# Side-chain recognition between an antibody Fv and a Nudix domain protein

The target was a Nudix hydrolase domain-containing protein from Bacillales. Its site was a largely helical surface, with hydrophobic side chains bordered by charged ones.

Target sequence: MQGIYFINEQIHINGLSLDESSVFQQAALKEYMEERGITPVKLNPYQLHQHYTIPHALLYDLRLHKRQVDCLMMYSNESIEDFATTYPARWLILKSYFDRIMTAV

The binder was an antibody Fv, comprising heavy chain (HC) and light chain (LC) variable domains.

Starting sequences: VH: QITLKESGPTLVKPTQTLTLTCTFSGFSDDEDNTFVSWIRQPPGKALEWLALITYDDEKLNNPSLKSRLTVTKDTSKNQVVLTMTNMDPVDTATYYCARSYLEVSFAYWGQGTLVTVSS VL: DIQMTQSPSSLSTSVGDRVTITCRASQGVLSGVAWYQQKPGKAPKLLIYEASNLQSGVASRFSGSGSGTDFTFTISSLQPEDVATYFCQQDLYVPATFGQGTKLEIK

Backbone model:
Amino acid sequence: MQGIYFINEQIHINGLSLDESSVFQQAALKEYMEERGITPVKLNPYQLHQHYTIPHALLYDLRLHKRQVDCLMMYSNESIEDFATTYPARWLILKSYFDRIMTAV
Amino acid sequence: QITLKESGPTLVKPTQTLTLTCTFSGFSDDEDNTFVSWIRQPPGKALEWLALITYDDEKLNNPSLKSRLTVTKDTSKNQVVLTMTNMDPVDTATYYCARSYLEVSFAYWGQGTLVTVSS
Amino acid sequence: DIQMTQSPSSLSTSVGDRVTITCRASQGVLSGVAWYQQKPGKAPKLLIYEASNLQSGVASRFSGSGSGTDFTFTISSLQPEDVATYFCQQDLYVPATFGQGTKLEIK
Repeated sequence: MQGIYFINEQIHINGLSLDESSVFQQAALKEYMEERGITPVKLNPYQLHQHYTIPHALLYDLRLHKRQVDCLMMYSNESIEDFATTYPARWLILKSYFDRIMTAV
Repeated sequence: QITLKESGPTLVKPTQTLTLTCTFSGFSDDEDNTFVSWIRQPPGKALEWLALITYDDEKLNNPSLKSRLTVTKDTSKNQVVLTMTNMDPVDTATYYCARSYLEVSFAYWGQGTLVTVSS
Repeated sequence: DIQMTQSPSSLSTSVGDRVTITCRASQGVLSGVAWYQQKPGKAPKLLIYEASNLQSGVASRFSGSGSGTDFTFTISSLQPEDVATYFCQQDLYVPATFGQGTKLEIK
């Protein structure tokens, strides 16, 4: 199974600082992927990290490559809530590129 | 070939509920990322987007009409149904169903059906 | 709701002329704009999506450009069959919203 994982750098998971929250999400998702045999996918070879932090950038890369992916992973639904609320049509389009949306919790 | 066709009453009285059915055909298994929208056009006026439903039964409604609109689908019949309550003469319009794929721009449209709301 | 304001509201020009129609969004919509052609009694036909992408099966004389709030639709050389009303649409925000249209006629 191949997946893309998304880290929200603007939320305080478990009351952590933004930097601690980002590190926590990364660690949790790495463990989640290892437990399930999920291989991370990198759509843009010039990405600094194996994960996305900006939903519009992920959608741009998906559209550019016309690439269907098995799953999109995030720590919790909170990770995408602001994007999904602000841009509900874009969220529906983004989800359509994935067979499944998965959360670690 | 993807096709869409609207069906339902062409004359409705004020306060009645309008029910319109969009019947479509084409590749649905390769098109599970399909969005079907309802859009209306009052005579001589701009198009107005009403609602959208996905293959996975997710829905978006125009907030200005949210309390009046229900969109449902019957996947076994390739149908999407619009229900609009408390019709008023200002709701007189041509009603279209339209389909998009991986986008919210509408590449496929039905021919439309004129619904007149009058006593 | 995002208002889409088209200019001009009507246009009369000659076969072979270059036609330019503009659309302004009341706030930024990135590249989330589509252009449609509509002839009397017919459903709209999608010409351009995501500001500049030509829809499959659409003649190459049609083009679009812009981002943010200001968008332009161009017919490079007007043909008789291009007589129609043209609409822009933003699809970034819900509800998706359409311009009031530009009626294009031949002198």

Residues were numbered sequentially along each chain. At the outset, the HC covered target P88, A89, L92, I93, S96 and Y97, while the LC lay against target Y87, P88 and R90. Acidic binder residues paired with target R63, R90 and K95. All structures were predicted, and the binding outcomes were computed from their interfaces rather than measured.

## 1. HC T54S

With HC T54S, the complex was predicted to form about as readily as with the starting design. The CDR-H2 threonine had rested against target L92, whereas serine, a methyl group smaller, made no lasting contact. HC D32 also came near the like charge of target D99. The threonine contact appeared to matter little, and the swap was not kept.

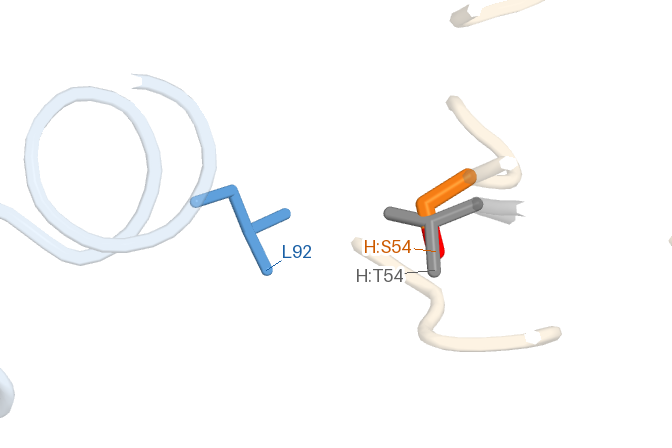
HC T54S beside target L92, with the old side chain in gray, the new one in orange and the target in blue. The close-ups each come from a single predicted structure, whose polar contacts are dashed; a bond that most other predictions lack is treated as absent in the text.

## 2. HC D32I

Carrying HC D32I, the mutant was predicted to rank below the starting design as a binder. The CDR-H1 aspartate had no consistent partner on the target, and the mutant could not be placed reliably, so the contacts did not explain the loss. The swap was set aside.

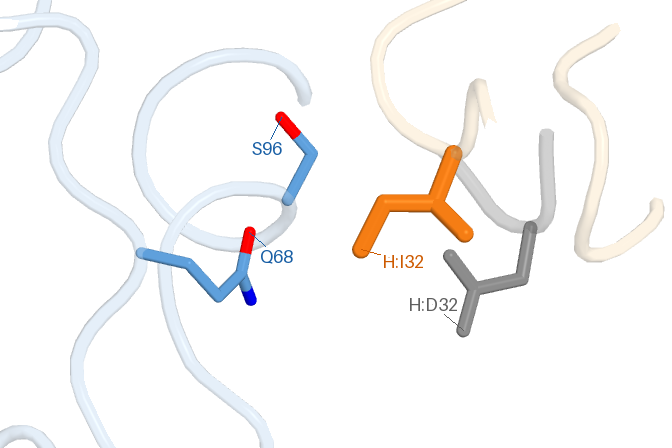
HC D32I with target Q68 and S96.

## 3. LC L92I

For LC L92I, the predicted outcome was a large loss of affinity. This CDR-L3 leucine had nestled against target Y87 and R90, and its replacement left the binding geometry uncertain. Isoleucine has the same volume but branches closer to the backbone, which suggested that shape mattered here beyond hydrophobicity alone. Leucine was retained.

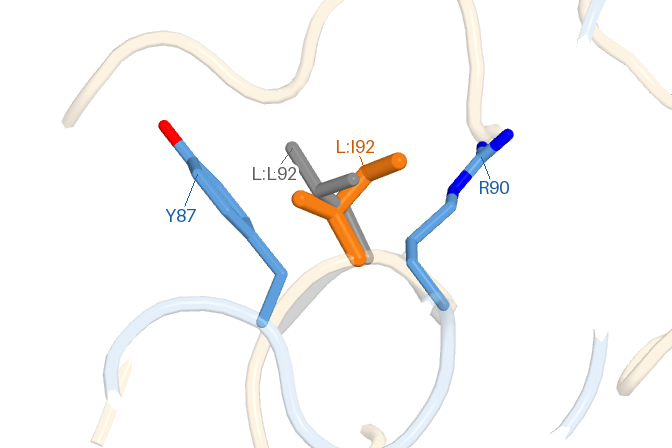
LC L92I with target Y87 and R90.

## 4. HC F35R

Compared with the best design so far, HC F35R ranked far lower for predicted binding. The CDR-H1 phenylalanine had covered target L92 and I93, and no dependable pose emerged for the mutant. Arginine probably brought a charge onto a nonpolar patch that could not compensate for the water it would have to shed. The swap was dropped.

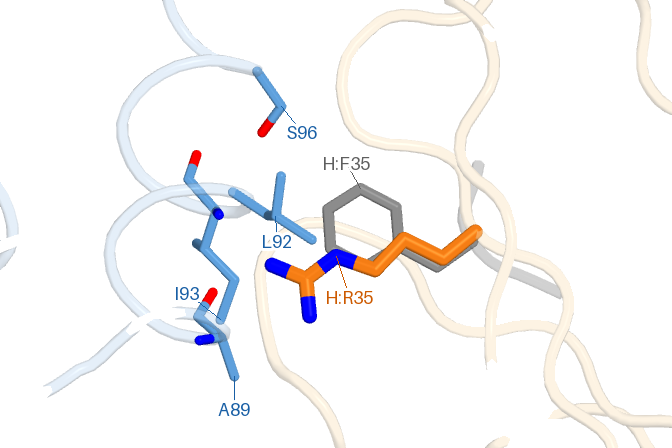
HC F35R, overlaid on the earlier design's pose, with target A89, L92, I93 and S96.

## 5. LC L30F

Grafting LC L30F onto the best design so far left its modelled grip about the same. The CDR-L1 leucine had only grazed target H56, while phenylalanine lay against both H56 and Y87 of the target. HC N33 also gained a hydrogen bond to target Q68. The added contacts brought no evident benefit, and the starting design remained in place.

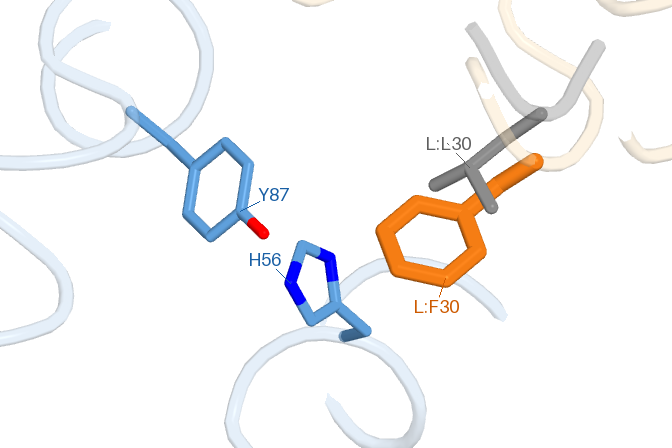
LC L30F with target H56 and Y87.

## 6. HC L60Q

Computed binding for HC L60Q showed a large loss relative to the best design so far. The CDR-H2 leucine had spanned target P88, A89 and L92, and the mutant had no well-defined placement. Although similar in size, glutamine ends in a polar amide, which probably found no hydrogen-bonding partner among those side chains. Leucine stayed.

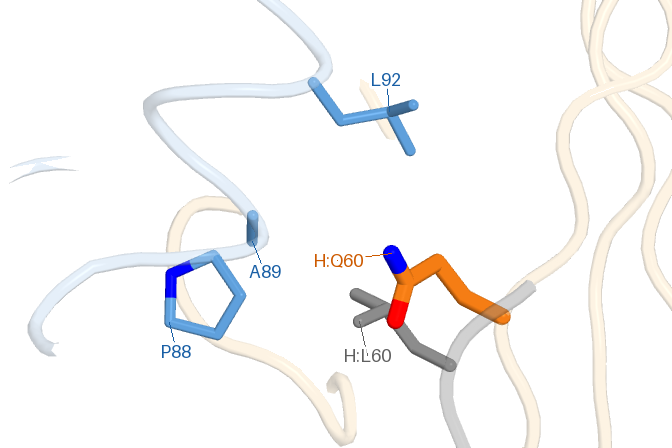
HC L60Q with target P88, A89 and L92.

## 7. LC L92Y

When the binder underwent LC L92Y, its complex was predicted to form far less readily. Leucine's fit against target Y87 and R90 gave way to an uncertain pose, and the swap was discarded. Tyrosine can stack with both aromatic rings and arginine, but may have been too bulky here. Together with the isoleucine mutant, it pointed to a space closely matched to leucine.

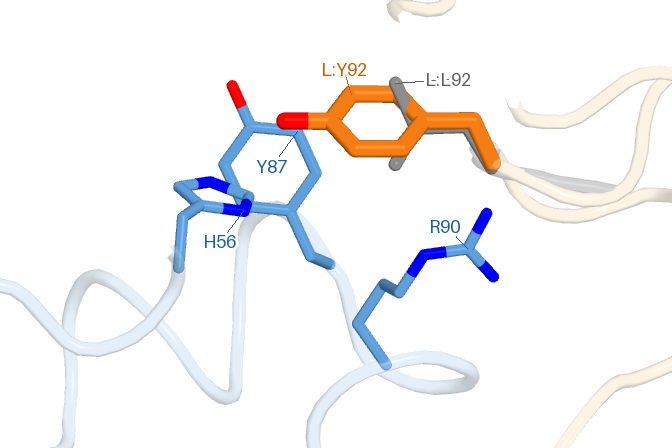
LC L92Y, overlaid on the earlier design's pose, with target H56, Y87 and R90.

## 8. HC T54E

With HC T54E, the Fv was expected to rank below the best design so far as a binder. Threonine had touched target L92, but the contacts of glutamate could not be assigned with confidence. Since serine had been tolerated, the penalty more likely came from added length or charge beside a hydrophobic residue than from losing threonine itself. The swap was not adopted.

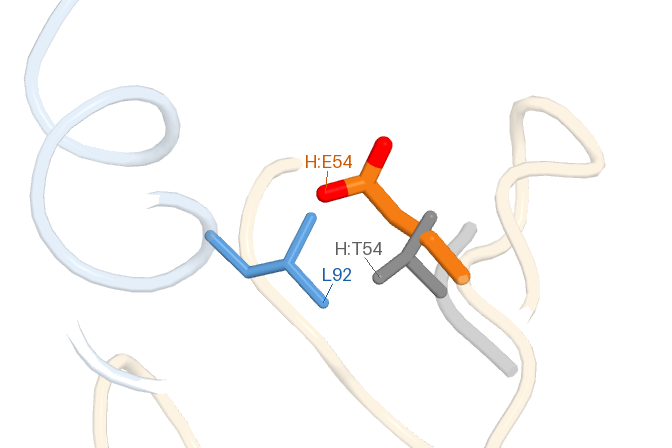
HC T54E, overlaid on the earlier design's pose, with target L92.

## 9. HC N33G

The prediction for HC N33G was a gain of affinity. The CDR-H1 asparagine had leaned on target S96, which glycine only brushed, and HC D32 now sat near the like charge of target D99. Neither change explained the gain. Glycine may have allowed a more comfortable loop conformation, since it can adopt backbone angles that strain other residues. This mutant became the best design so far.

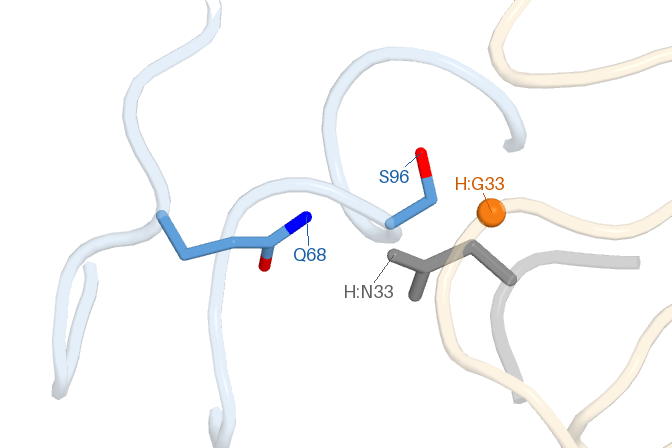
HC N33G with target Q68 and S96.

## 10. HC F35L

Set against the design carrying HC N33G, the HC F35L mutant ranked far lower for computed binding. Phenylalanine had lain across target L92 and I93, and with leucine no reliable arrangement was found. Hydrophobic character alone seemed insufficient, perhaps because leucine lacked the reach and broad face of the ring. Phenylalanine was kept.

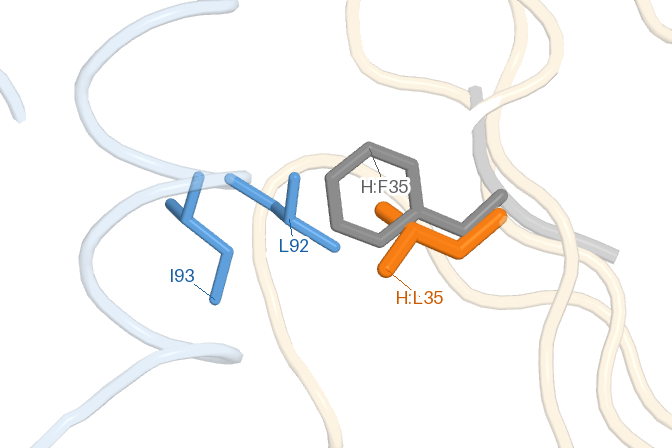
HC F35L with target L92 and I93.

## 11. HC D32I

Adding HC D32I to the best design so far improved its predicted grip on the target. Aspartate had been close to target D99, and isoleucine removed that likely repulsion while settling against target S96. The same swap had been unfavorable in mutant 2, before HC N33G, so its value depended on its neighbor. Glycine had plausibly repositioned the loop so that HC residue 32 could reach the target. Both swaps were carried forward.

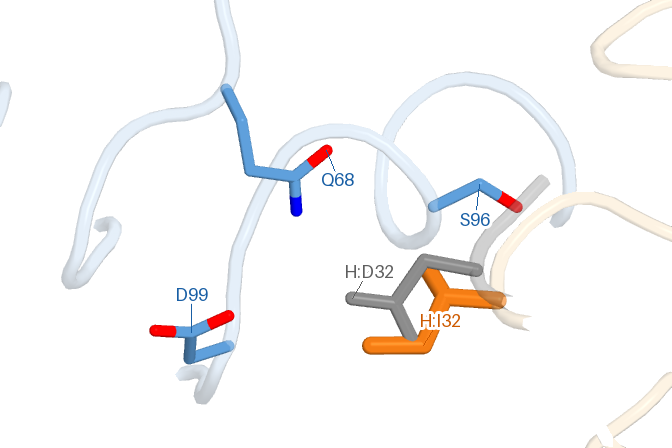
HC D32I with target Q68, S96 and D99.

## 12. HC F35L

Examined with both CDR-H1 swaps in place, HC F35L gave a loss of predicted binding relative to the best design so far. The ring's contacts with target L92 and I93 disappeared, and leucine made no persistent contact in their place. The penalty was milder than in mutant 10, but again fitted the idea of a side chain too small for the gap. The swap was left out.

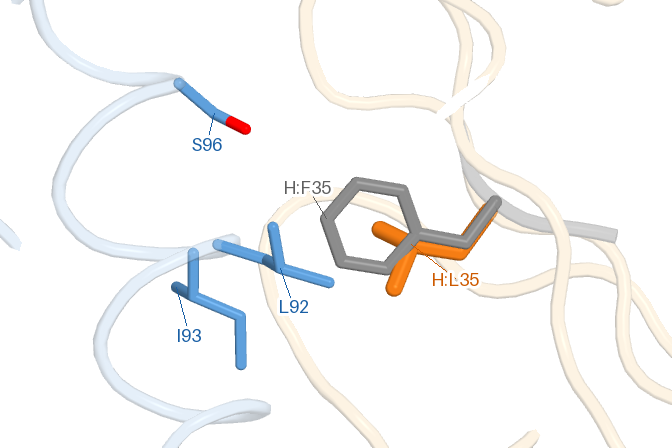
HC F35L with target L92, I93 and S96.

## 13. LC G32K

After LC G32K, the complex was expected to form far less readily than with the best design so far. The CDR-L1 glycine had scarcely reached target R90, whereas lysine put a positive charge near both R63 and R90 of the target. Repulsion was the likely cause, possibly joined by crowding. The backbone hydrogen bond between LC D91 and target R90, which came and went among the designs, reappeared without rescuing the mutant. Glycine was retained.

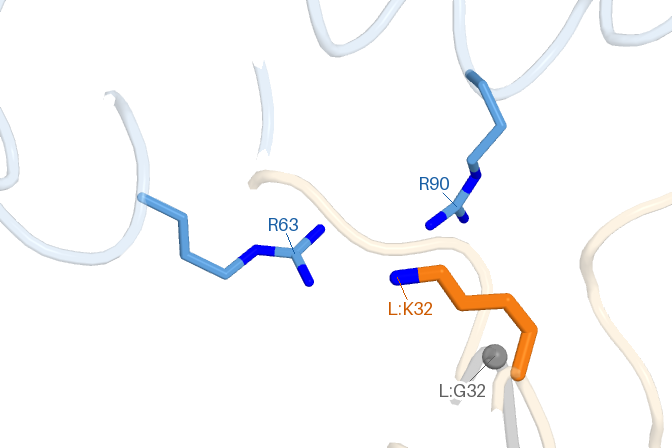
LC G32K with target R63 and R90.

## 14. HC L60W

Bearing HC L60W, the mutant was predicted to rank far below the best design so far as a binder. Leucine had met target P88, A89 and L92, but tryptophan reached only P88. HC E58 also lost its packing against target L92, as did LC V94 against target P88. The large indole apparently pushed its neighbors off the surface. With the glutamine result, this implied limits on both size and polarity, and leucine stayed.

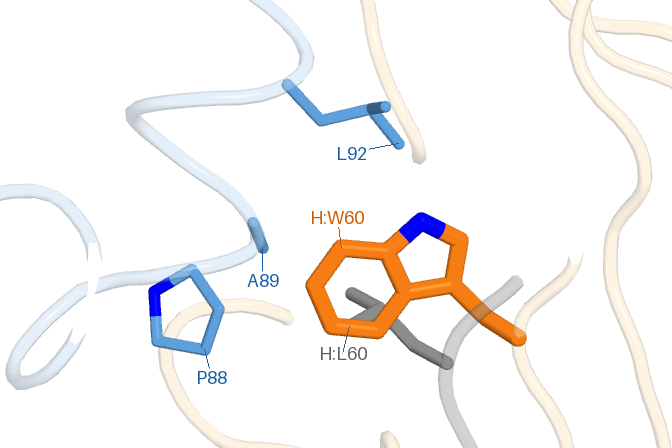
HC L60W with target P88, A89 and L92.

## 15. LC A96F

For LC A96F, the computed outcome was a large gain of affinity. The CDR-L3 alanine had made no sustained contact, while phenylalanine extended to target A89. In addition, LC E50 packed against target R63, and LC D91 regained its backbone hydrogen bond to target R90. The ring probably filled a space above the small target alanine and may have steadied the nearby polar contacts. This mutant became the best design so far.

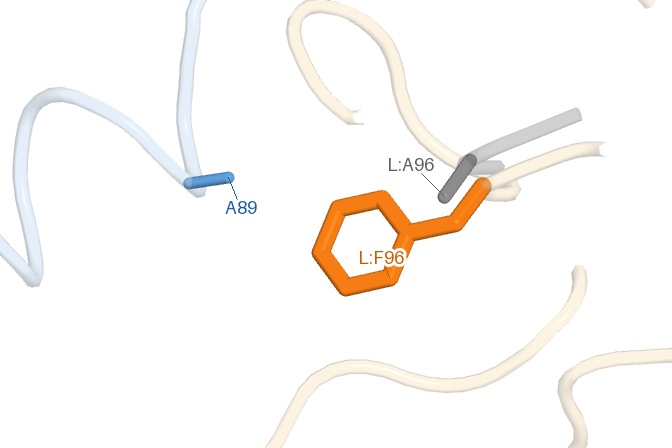
LC A96F with target A89.

## 16. HC E103K

Benchmarked against the best design so far, HC E103K ranked lower for predicted binding. The CDR-H3 glutamate had formed a salt bridge with target R63, whereas lysine merely skimmed target I93. LC E50 also lost its packing against target R63. Reversing the charge seemed to cost an ion pair and unsettle the arginine's other partner, and the swap was not kept.

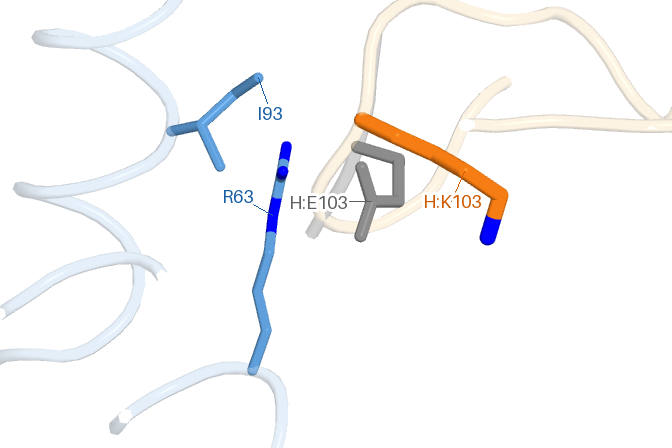
HC E103K with target R63 and I93.

## The resulting design and the target's preferences

The best design overall was HC D32I + HC N33G + LC A96F. It ranked far above the start for predicted binding, and its interface was modelled with confidence.

Final sequences: VH: QITLKESGPTLVKPTQTLTLTCTFSGFSDDEIGTFVSWIRQPPGKALEWLALITYDDEKLNNPSLKSRLTVTKDTSKNQVVLTMTNMDPVDTATYYCARSYLEVSFAYWGQGTLVTVSS VL: DIQMTQSPSSLSTSVGDRVTITCRASQGVLSGVAWYQQKPGKAPKLLIYEASNLQSGVASRFSGSGSGTDFTFTISSLQPEDVATYFCQQDLYVPFTFGQGTKLEIK

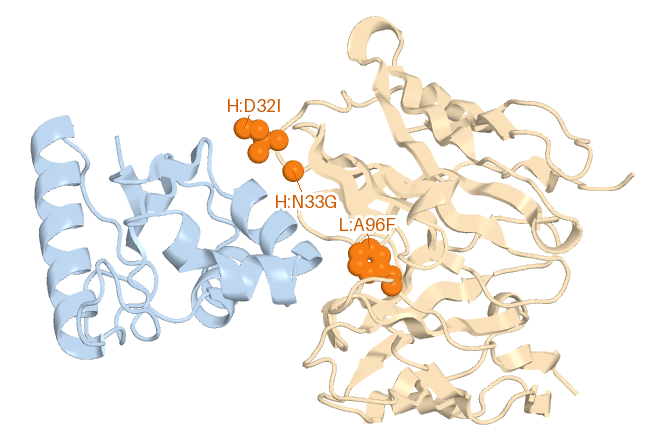
The whole final complex, with the target in pale blue, the binder in pale orange and the side chains that differ from the start as orange spheres.

The predictions favored a closely fitted hydrophobic core: phenylalanine at HC 35 over target L92 and I93, leucine at HC 60 across target P88, A89 and L92, leucine at LC 92 against target Y87 and R90, and phenylalanine at LC 96 on target A89. Near target S96, they favored glycine at HC 33 and, with that glycine present, isoleucine at HC 32.

Around the core, the favored design met positive charge with acidic side chains. HC E103 paired with target R63, LC E50 with target R63 and R90, LC D91 with target R90, and HC E58 with target K95, although only HC E103 was tested by a swap.

The predictions disfavored lysine near the target arginines, glutamate at HC 54, and polar or charged replacements in the core. They also penalized hydrophobic replacements of a different size or shape at HC 35, HC 60 and LC 92. Serine at HC 54 and phenylalanine at LC 30 made little difference, so gaining or losing a contact was not by itself a guide to predicted affinity.